The target is an RND transporter from Methylorubrum extorquens.

Target sequence: MRKISPLALAALLALAGPAWAQSVKAIVTKVDQVAGKVTLDHERIPKLDMDAMTMAYKVKDPAMLKDLKSGDKVDFEVDEADGQYTVTKIRKAK

Starting minibinder sequence: SYRRRRRQLRRMLDNAGDNPEEIILILESIRRAIERADDGEEIEELLRLYEEALRIAEERRRRRQ

Backbone model:
């Protein structure tokens, strides 16, 4: 994209909003504090082109799990590195 | 898009270790992907992955017994 008009630039900045948070909605179905994993029934994850599913994920820091329980609605972020998916942020949604 | 989905599910399967609950979740995700697939090649690839995951699940279940 080599042609950038003022309108194209403004549109590009406006489109960064949802992607810049990269937050995805989910319901917690299980918390495994010992393994440092959370099972999430989550919506599609656009940045990974990943379908909605229920799946277990490792969290970056097990302390992130301390206030979560089954049934909680959350927003979360996930990264892929070295063939693994890791939850980097998770918080209760309200 | 189906090649990425298959790759993601295989990666999850490889990383599940011997946790039977995680493998069951992966099997369910593959089954749902097959249901949504509209291409015969995609369905065949997903069926192969499903069969592999089933073999792994049965193998790990026997080791736990």
């Amino acid at each position: 994209m080599r042609k950038i008009s003022p309108l194209a630039l403004a549109a590009l900045l406006a489109l960064a909003g949802p992607a810049w948070a990269q937050s995805v909605k989910a319901i917690v179905t299980k918390v495994d504090q010992v393994a440092g994993k959370v099972t999430l029934d989550h919506e599609r994850i656009p940045k990974l082109d990943m379908d909605a599913m229920t799946m277990a994920y490792k969290v970056k820091d097990p302390a992130m799990l301390k206030d979560l329980k089954s049934g909680d609605k959350v927003d979360f972020e996930v990264d892929e590195a070295d063939g693994q998916y890791t939850v980097t942020k998770i918080r209760k949604a309200k | 898009s189906y090649r990425r989905r298959r790759r993601q599910l295989r990666r999850m399967l490889d990383n599940a270790g011997d946790n039977p609950e995680e493998i069951i979740l992966i099997l369910e995700s593959i089954r749902r992907a097959i249901e949504r697939a509209d291409d015969g090649e995609e369905i065949e690839e997903l069926l192969r992955l499903y069969e592999e995951a089933l073999r792994i699940a049965e193998e790990r279940r026997r080791r736990r017994q």

Every structure and every effect on binding described here is a computer prediction, not a measurement.

Q: We begin with E22I, in the binder's second helix. What happens when glutamate becomes isoleucine?

A: The predicted effect is strongly negative. Binder Glu22 forms a salt bridge with target Lys37 and rests against target Ala56, whereas the variant cannot be placed reliably on the target. Isoleucine has no charge to offer the lysine, which probably accounts for the loss. The starting design remains the parent sequence.

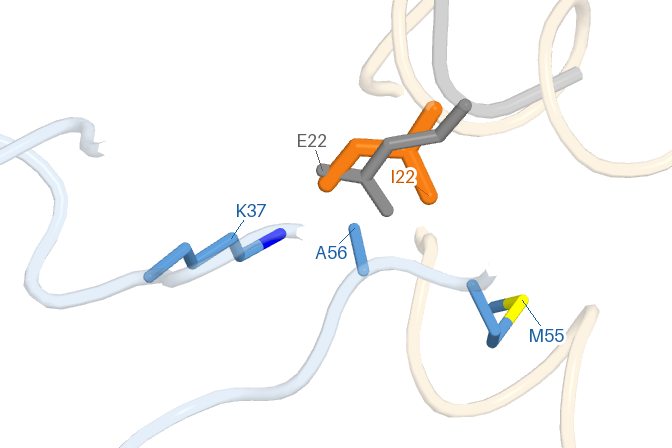
E22I beside target Lys37, Met55 and Ala56, with the old side chain in gray, the new one in orange and target residues in blue. In every panel, a dashed line is a polar contact in that particular model; the description keeps to bonds found in a majority of the models.

Q: What about L25K, one turn along the same helix?

A: This variant is predicted to bind far more weakly, and it is dropped. Binder Leu25 lies against target Thr54; with lysine there, no dependable binding arrangement emerges. Losing a compact nonpolar contact may contribute, but the cause is uncertain.

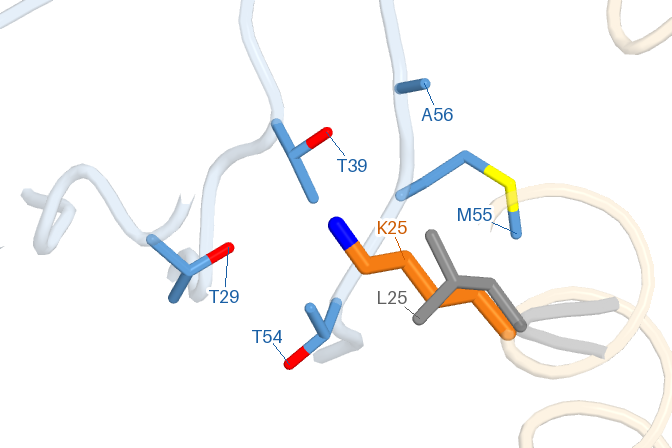
L25K, laid onto the earlier design's pose, near target Thr39, Thr54 and Met55.

Q: How does an aromatic ring fare at binder position 22, with E22Y?

A: It is predicted to diminish binding sharply, so Glu22 stays. The binder's placement again becomes uncertain. Tyrosine can make hydrogen bonds, but it is bulky and neutral, and presumably cannot replace the carboxylate that pairs with target Lys37.

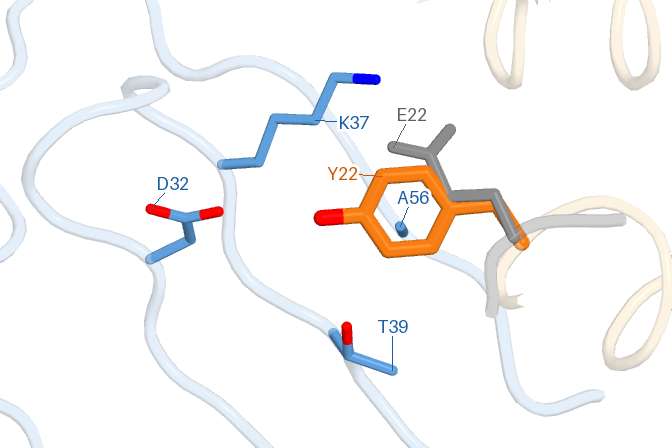
E22Y among target Asp32, Lys37, Thr39 and Ala56.

Q: Q8F/L25S changes one residue in each of the first two helices. What do you expect?

A: The predicted effect is strongly negative, and neither swap is kept. Binder Gln8 hydrogen-bonds to the backbone of target Leu48 and touches Met50. Phenylalanine cannot make that bond, while serine offers target Thr54 less surface than leucine does. With two swaps and no trustworthy model of the complex, we cannot divide the blame.

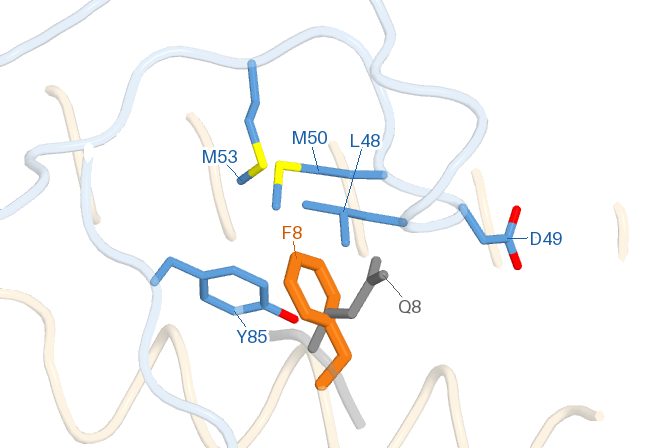
Q8F with target Leu48, Asp49, Met50, Met53 and Tyr85.

Q: Suppose we exchange one small polar residue for another in the second helix, S29N?

A: This is predicted to boost binding. Binder Ser29 only grazes the target strand running from Met53 to Met55. Asn29 settles against target Met53 and hydrogen-bonds to the backbone of Thr54, so the longer side chain seems to span a gap that serine leaves open. S29N joins the parent sequence.

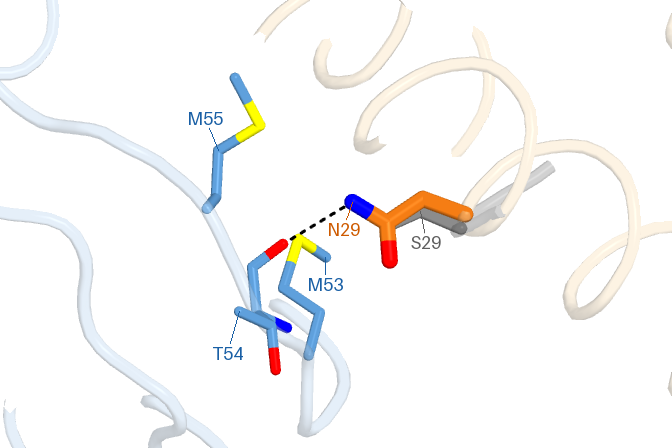
S29N alongside target Met53, Thr54 and Met55.

Q: On this background, what does R11F/E22D do?

A: The pair is predicted to bind much more weakly and is discarded. In the first helix, binder Arg11 forms a salt bridge with target Glu80 and leans on Gly83 and Tyr85; Phe11 gives up the bridge and contacts target Gln84 and Tyr85. Binder Asp22 still pairs with target Lys37, but this shorter acid loses glutamate's packing against Lys37 and Ala56. Either swap, or both, could be responsible.

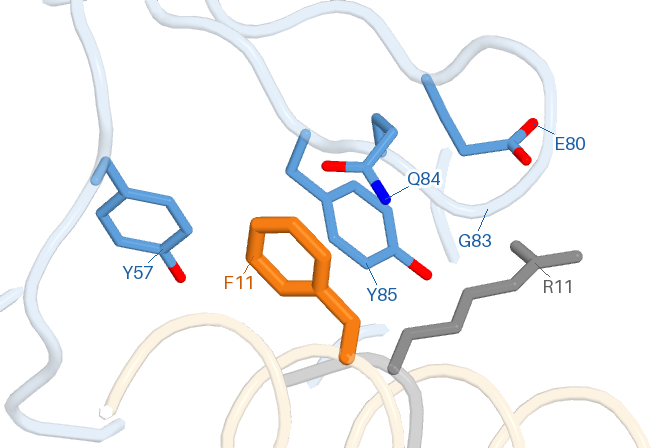
R11F near target Glu80, Gly83, Gln84 and Tyr85.

Q: Now take Q8L, a single swap in the first helix. Which way does it go?

A: Predicted binding diminishes greatly, so Gln8 is retained. Binder Leu8 touches target Met50 and Tyr85 just as glutamine does, but the hydrogen bond to the Leu48 backbone is gone. Binder Met12 also trades target Tyr85 for Tyr57. The likely lesson is that this target loop needs a polar partner as well as a surface to lie against.

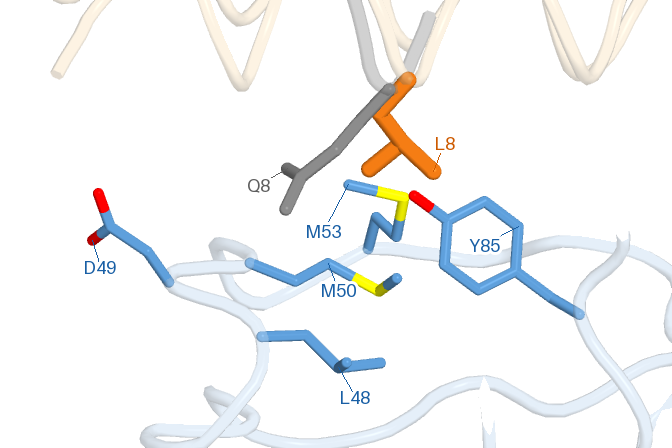
Q8L facing target Leu48, Met50 and Tyr85.

Q: N15D/R32L adds an acid to the first helix and removes a base from the second. With what result?

A: The predicted effect is negative, and the parent sequence stands. Binder Asn15 hydrogen-bonds to the backbone of target Gly83, while Asp15, whose side chain has no donor, merely touches it. Binder Leu32 reaches target Thr54 and Met55, where Arg32 had no lasting contact. The whole binder shifts: its Glu28 pairs with target Lys37, but its Arg4 and Gln8 lose their bonds to target Asp49 and Leu48. The gains apparently fail to cover the losses, though neither swap is isolated.

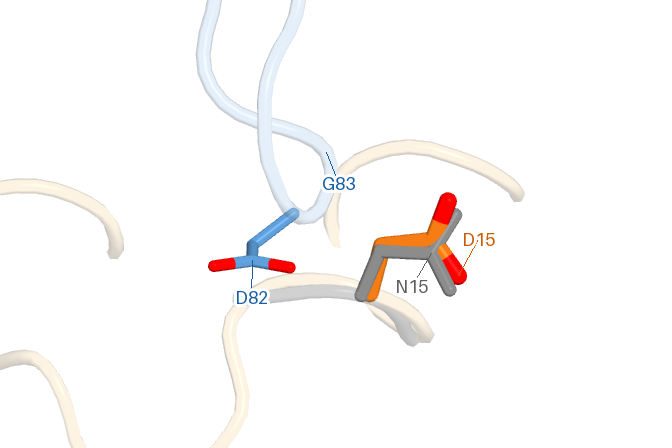
N15D near target Asp82 and Gly83, with the old binder laid onto the new pose.

Q: What follows from P20L, early in the second helix?

A: Predicted binding is essentially unchanged, and Pro20 stays. Neither proline nor leucine engages the target consistently here. Binder Arg5 picks up some packing against target Asp51, to no evident benefit.

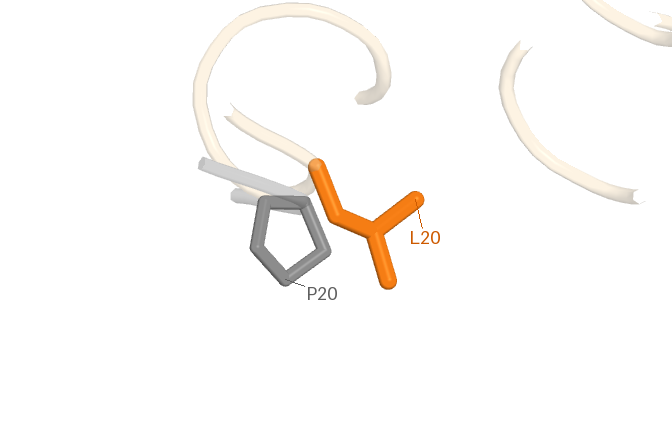
P20L, with no target residue close enough to be drawn.

Q: And if binder position 8 receives the largest side chain, Q8W?

A: The variant is predicted to bind more weakly and is set aside. Trp8 hydrogen-bonds to the backbone of target Asp49 instead of Leu48, and spreads over Met50, Asp51, Met53 and Tyr85. Binder Arg11, Met12 and Asn15 gain contacts too, so more contact need not mean a better design. The indole's ability to donate a hydrogen bond may explain why the penalty is milder than with leucine.

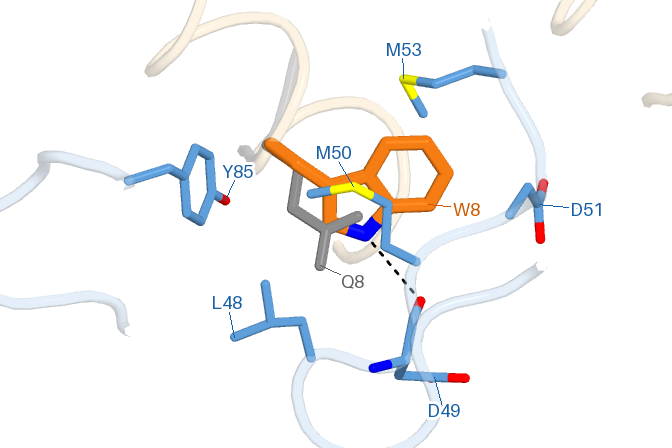
Q8W amid target Leu48, Asp49, Met50, Asp51, Met53 and Tyr85.

Q: This round brings E21F, in the second helix. What is your guess?

A: The predicted effect is neutral. Binder Glu21 forms a salt bridge with target Lys30, while Phe21 lies against Lys30 and Thr39. Ring packing plausibly makes up for the charge pair, or else that pair contributes little. The parent sequence keeps Glu21.

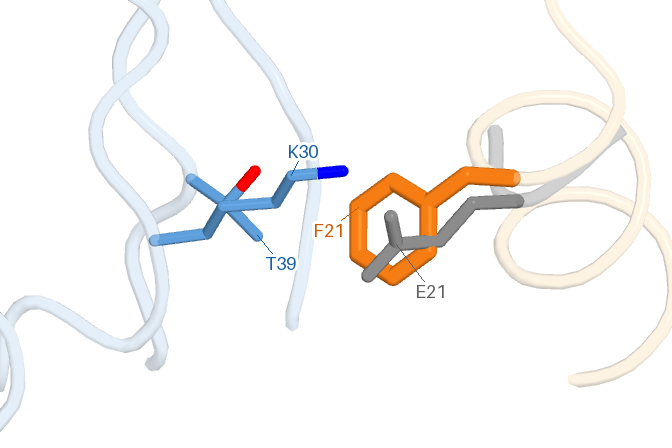
E21F next to target Lys30 and Thr39.

Q: How does the binder respond to L25R, in the middle of that helix?

A: Predicted binding holds about level, and the swap is not adopted. Binder Leu25 now touches target Thr54 and Met55, whereas Arg25 touches Thr39 and Thr54. Binder Asn15 also moves its hydrogen bonding from target Gly83 to Lys37 and Ala56. Positive charge is thus tolerable here. The contrast with lysine could reflect the side chain or the Asn29 acquired since; the contacts do not settle it.

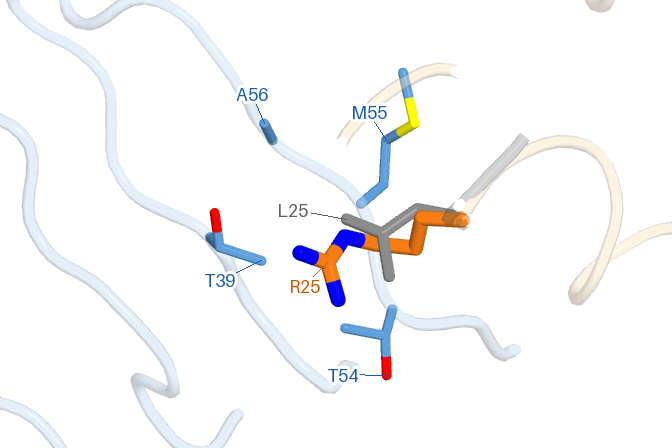
L25R with target Thr39, Thr54, Met55 and Ala56.

Q: What comes of combining a swap in each of those helices as R11K/E21W?

A: No real change in binding is predicted, so neither is carried forward. Binder Lys11 reproduces arginine's salt bridge to target Glu80 and its contacts with Gly83 and Tyr85. Binder Trp21 rests on target Lys30 without a charge pair, much as phenylalanine does, again suggesting that position 21 is permissive.

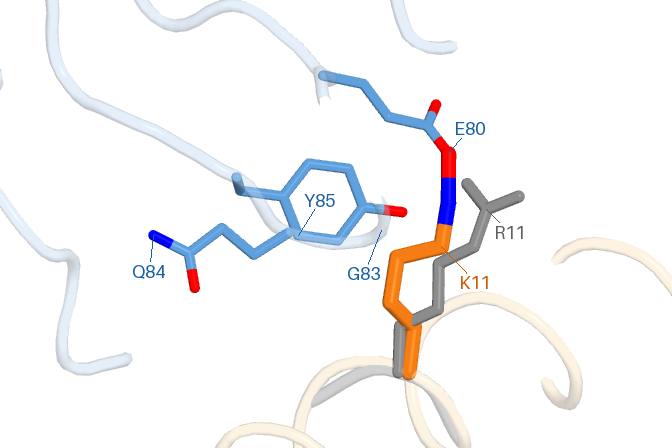
R11K beside target Glu80, Gly83, Gln84 and Tyr85.

Q: N29E puts an acid in place of the second helix's asparagine. What then?

A: The variant is predicted to bind about equally well, and Asn29 remains. Binder Glu29 preserves both the contact with target Met53 and the hydrogen bond to the Thr54 backbone. Reaching that backbone with a polar group appears to matter more than charge.

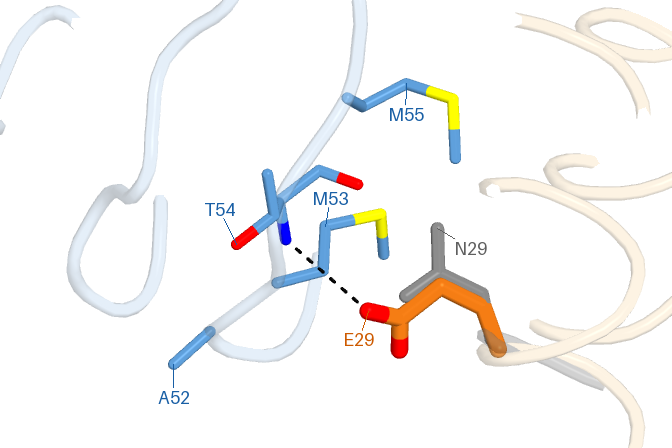
N29E along target Ala52, Met53, Thr54 and Met55.

Q: Consider two neighbours in the first helix, R10G/R11F. How do they fare?

A: The predicted effect is positive, and both swaps enter the parent sequence. Binder position 10 has no persistent target contact before or after. Phe11 lies against target Glu80, Gly83 and Tyr85, a surface that may suit a flat ring, while binder Arg7 takes over the salt bridge to Glu80. Binder Asn15 leaves target Gly83, bonding through its own backbone to target Lys37 and also to the backbone of Ala56. Neither swap can claim the credit alone, but Phe11 is evidently acceptable in this setting, which casts some suspicion on Asp22 in the earlier R11F/E22D pair.

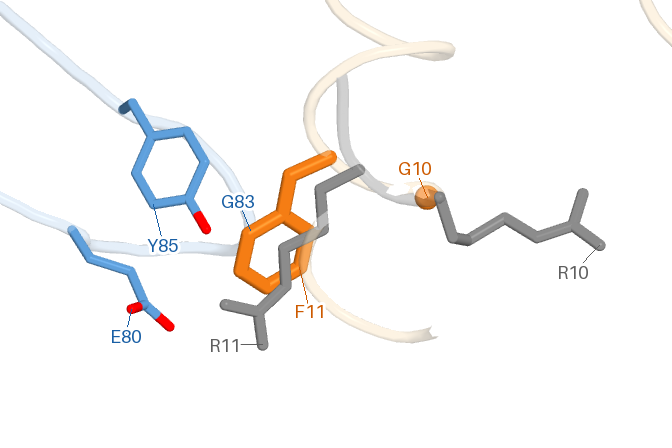
R10G/R11F with target Glu80, Gly83 and Tyr85.

Q: What does R36N, far along the second helix, do to this parent sequence?

A: It leaves predicted binding about where it was and is not kept. Binder Arg36 pairs with target Asp51 in the starting design, but by now it only brushes Asp51 and Ala52. Asn36 makes no regular contact, and there seems to be little to lose.

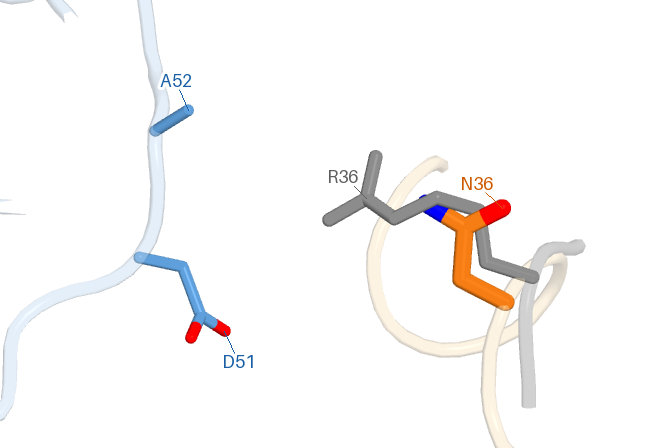
R36N near target Asp51 and Ala52.

Q: E21Q/N29S makes two conservative swaps in the second helix. What is the outcome?

A: Together they are predicted to diminish binding severely, and both are rejected. The complex no longer has a well-defined arrangement. Binder Gln21 cannot form the salt bridge with target Lys30, and Ser29 probably falls short of the target's Thr54 backbone. Since position 21 tolerates other neutral residues, and serine alone is already the poorer choice at 29, N29S is the likelier cause, although this round does not separate them.

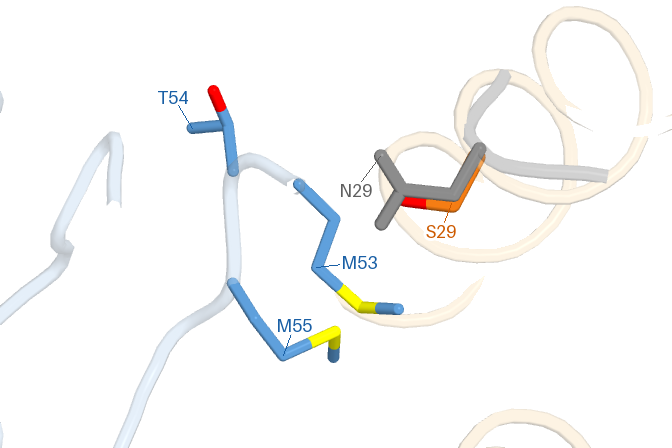
N29S, laid onto the earlier design's pose, beside target Met53, Thr54 and Met55.

Q: How about R4Q/E22Y, pairing a swap near the binder's N-terminus with one in its second helix?

A: This design is predicted to bind far more weakly, leaving the parent sequence as it is. Binder Arg4 holds target Asp49 through a salt bridge, packing and a hydrogen bond to its backbone; Gln4 hardly reaches it. Binder Tyr22 still touches target Lys37 and Ala56 and adds a hydrogen bond to Asp32, but loses the salt bridge. Because E22Y is damaging alone in the starting design, the separate cost of R4Q is unknown.

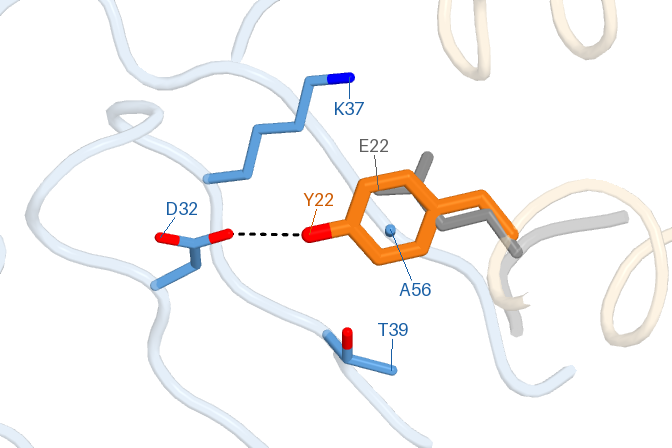
E22Y surrounded by target Asp32, Lys37, Thr39 and Ala56.

Q: What if R36G removes that second-helix side chain altogether?

A: The predicted effect is negligible, and Arg36 stays. Glycine gives up only a glancing contact with target Asp51 and Ala52. As with asparagine, the result suggests that this position now contributes little.

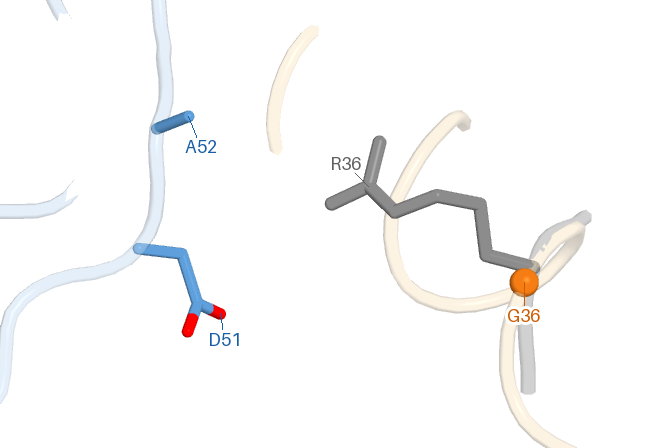
R36G opposite target Asp51 and Ala52.

The best design overall carries R10G/R11F/S29N. It is predicted to bind far more tightly than the starting design, and its interface is modelled with confidence.

Final sequence: SYRRRRRQLGFMLDNAGDNPEEIILILENIRRAIERADDGEEIEELLRLYEEALRIAEERRRRRQ

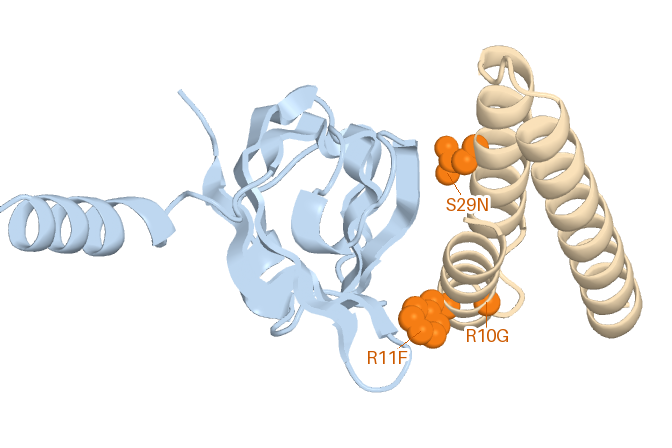
The whole final complex, with the target in pale blue, the binder in pale orange and the side chains that differ from the start as orange spheres.

So what does this target want from a binder? In the binder's second helix, the predictions favor glutamate at 22, which both pairs with target Lys37 and lies against Ala56, and a polar residue at 29, asparagine or glutamate, long enough to reach the backbone of target Thr54. In the first helix, they favor Gln8, bonded to the backbone of target Leu48, and Phe11 together with Gly10, so that the ring meets target Gly83 and Tyr85 while binder Arg7 pairs with target Glu80. Binder Met12 and Ile26 cover the target's methionine-rich patch, and binder Arg4, Arg5 and Asn15 add polar links, though none of these is tested alone.

Binder positions 20, 21 and 36 look tolerant, while position 25 gives mixed results. The predictions argue against removing the charge at 22, returning to serine at 29, or trading the glutamine at 8 for a hydrophobic side chain, even one that touches more of the target.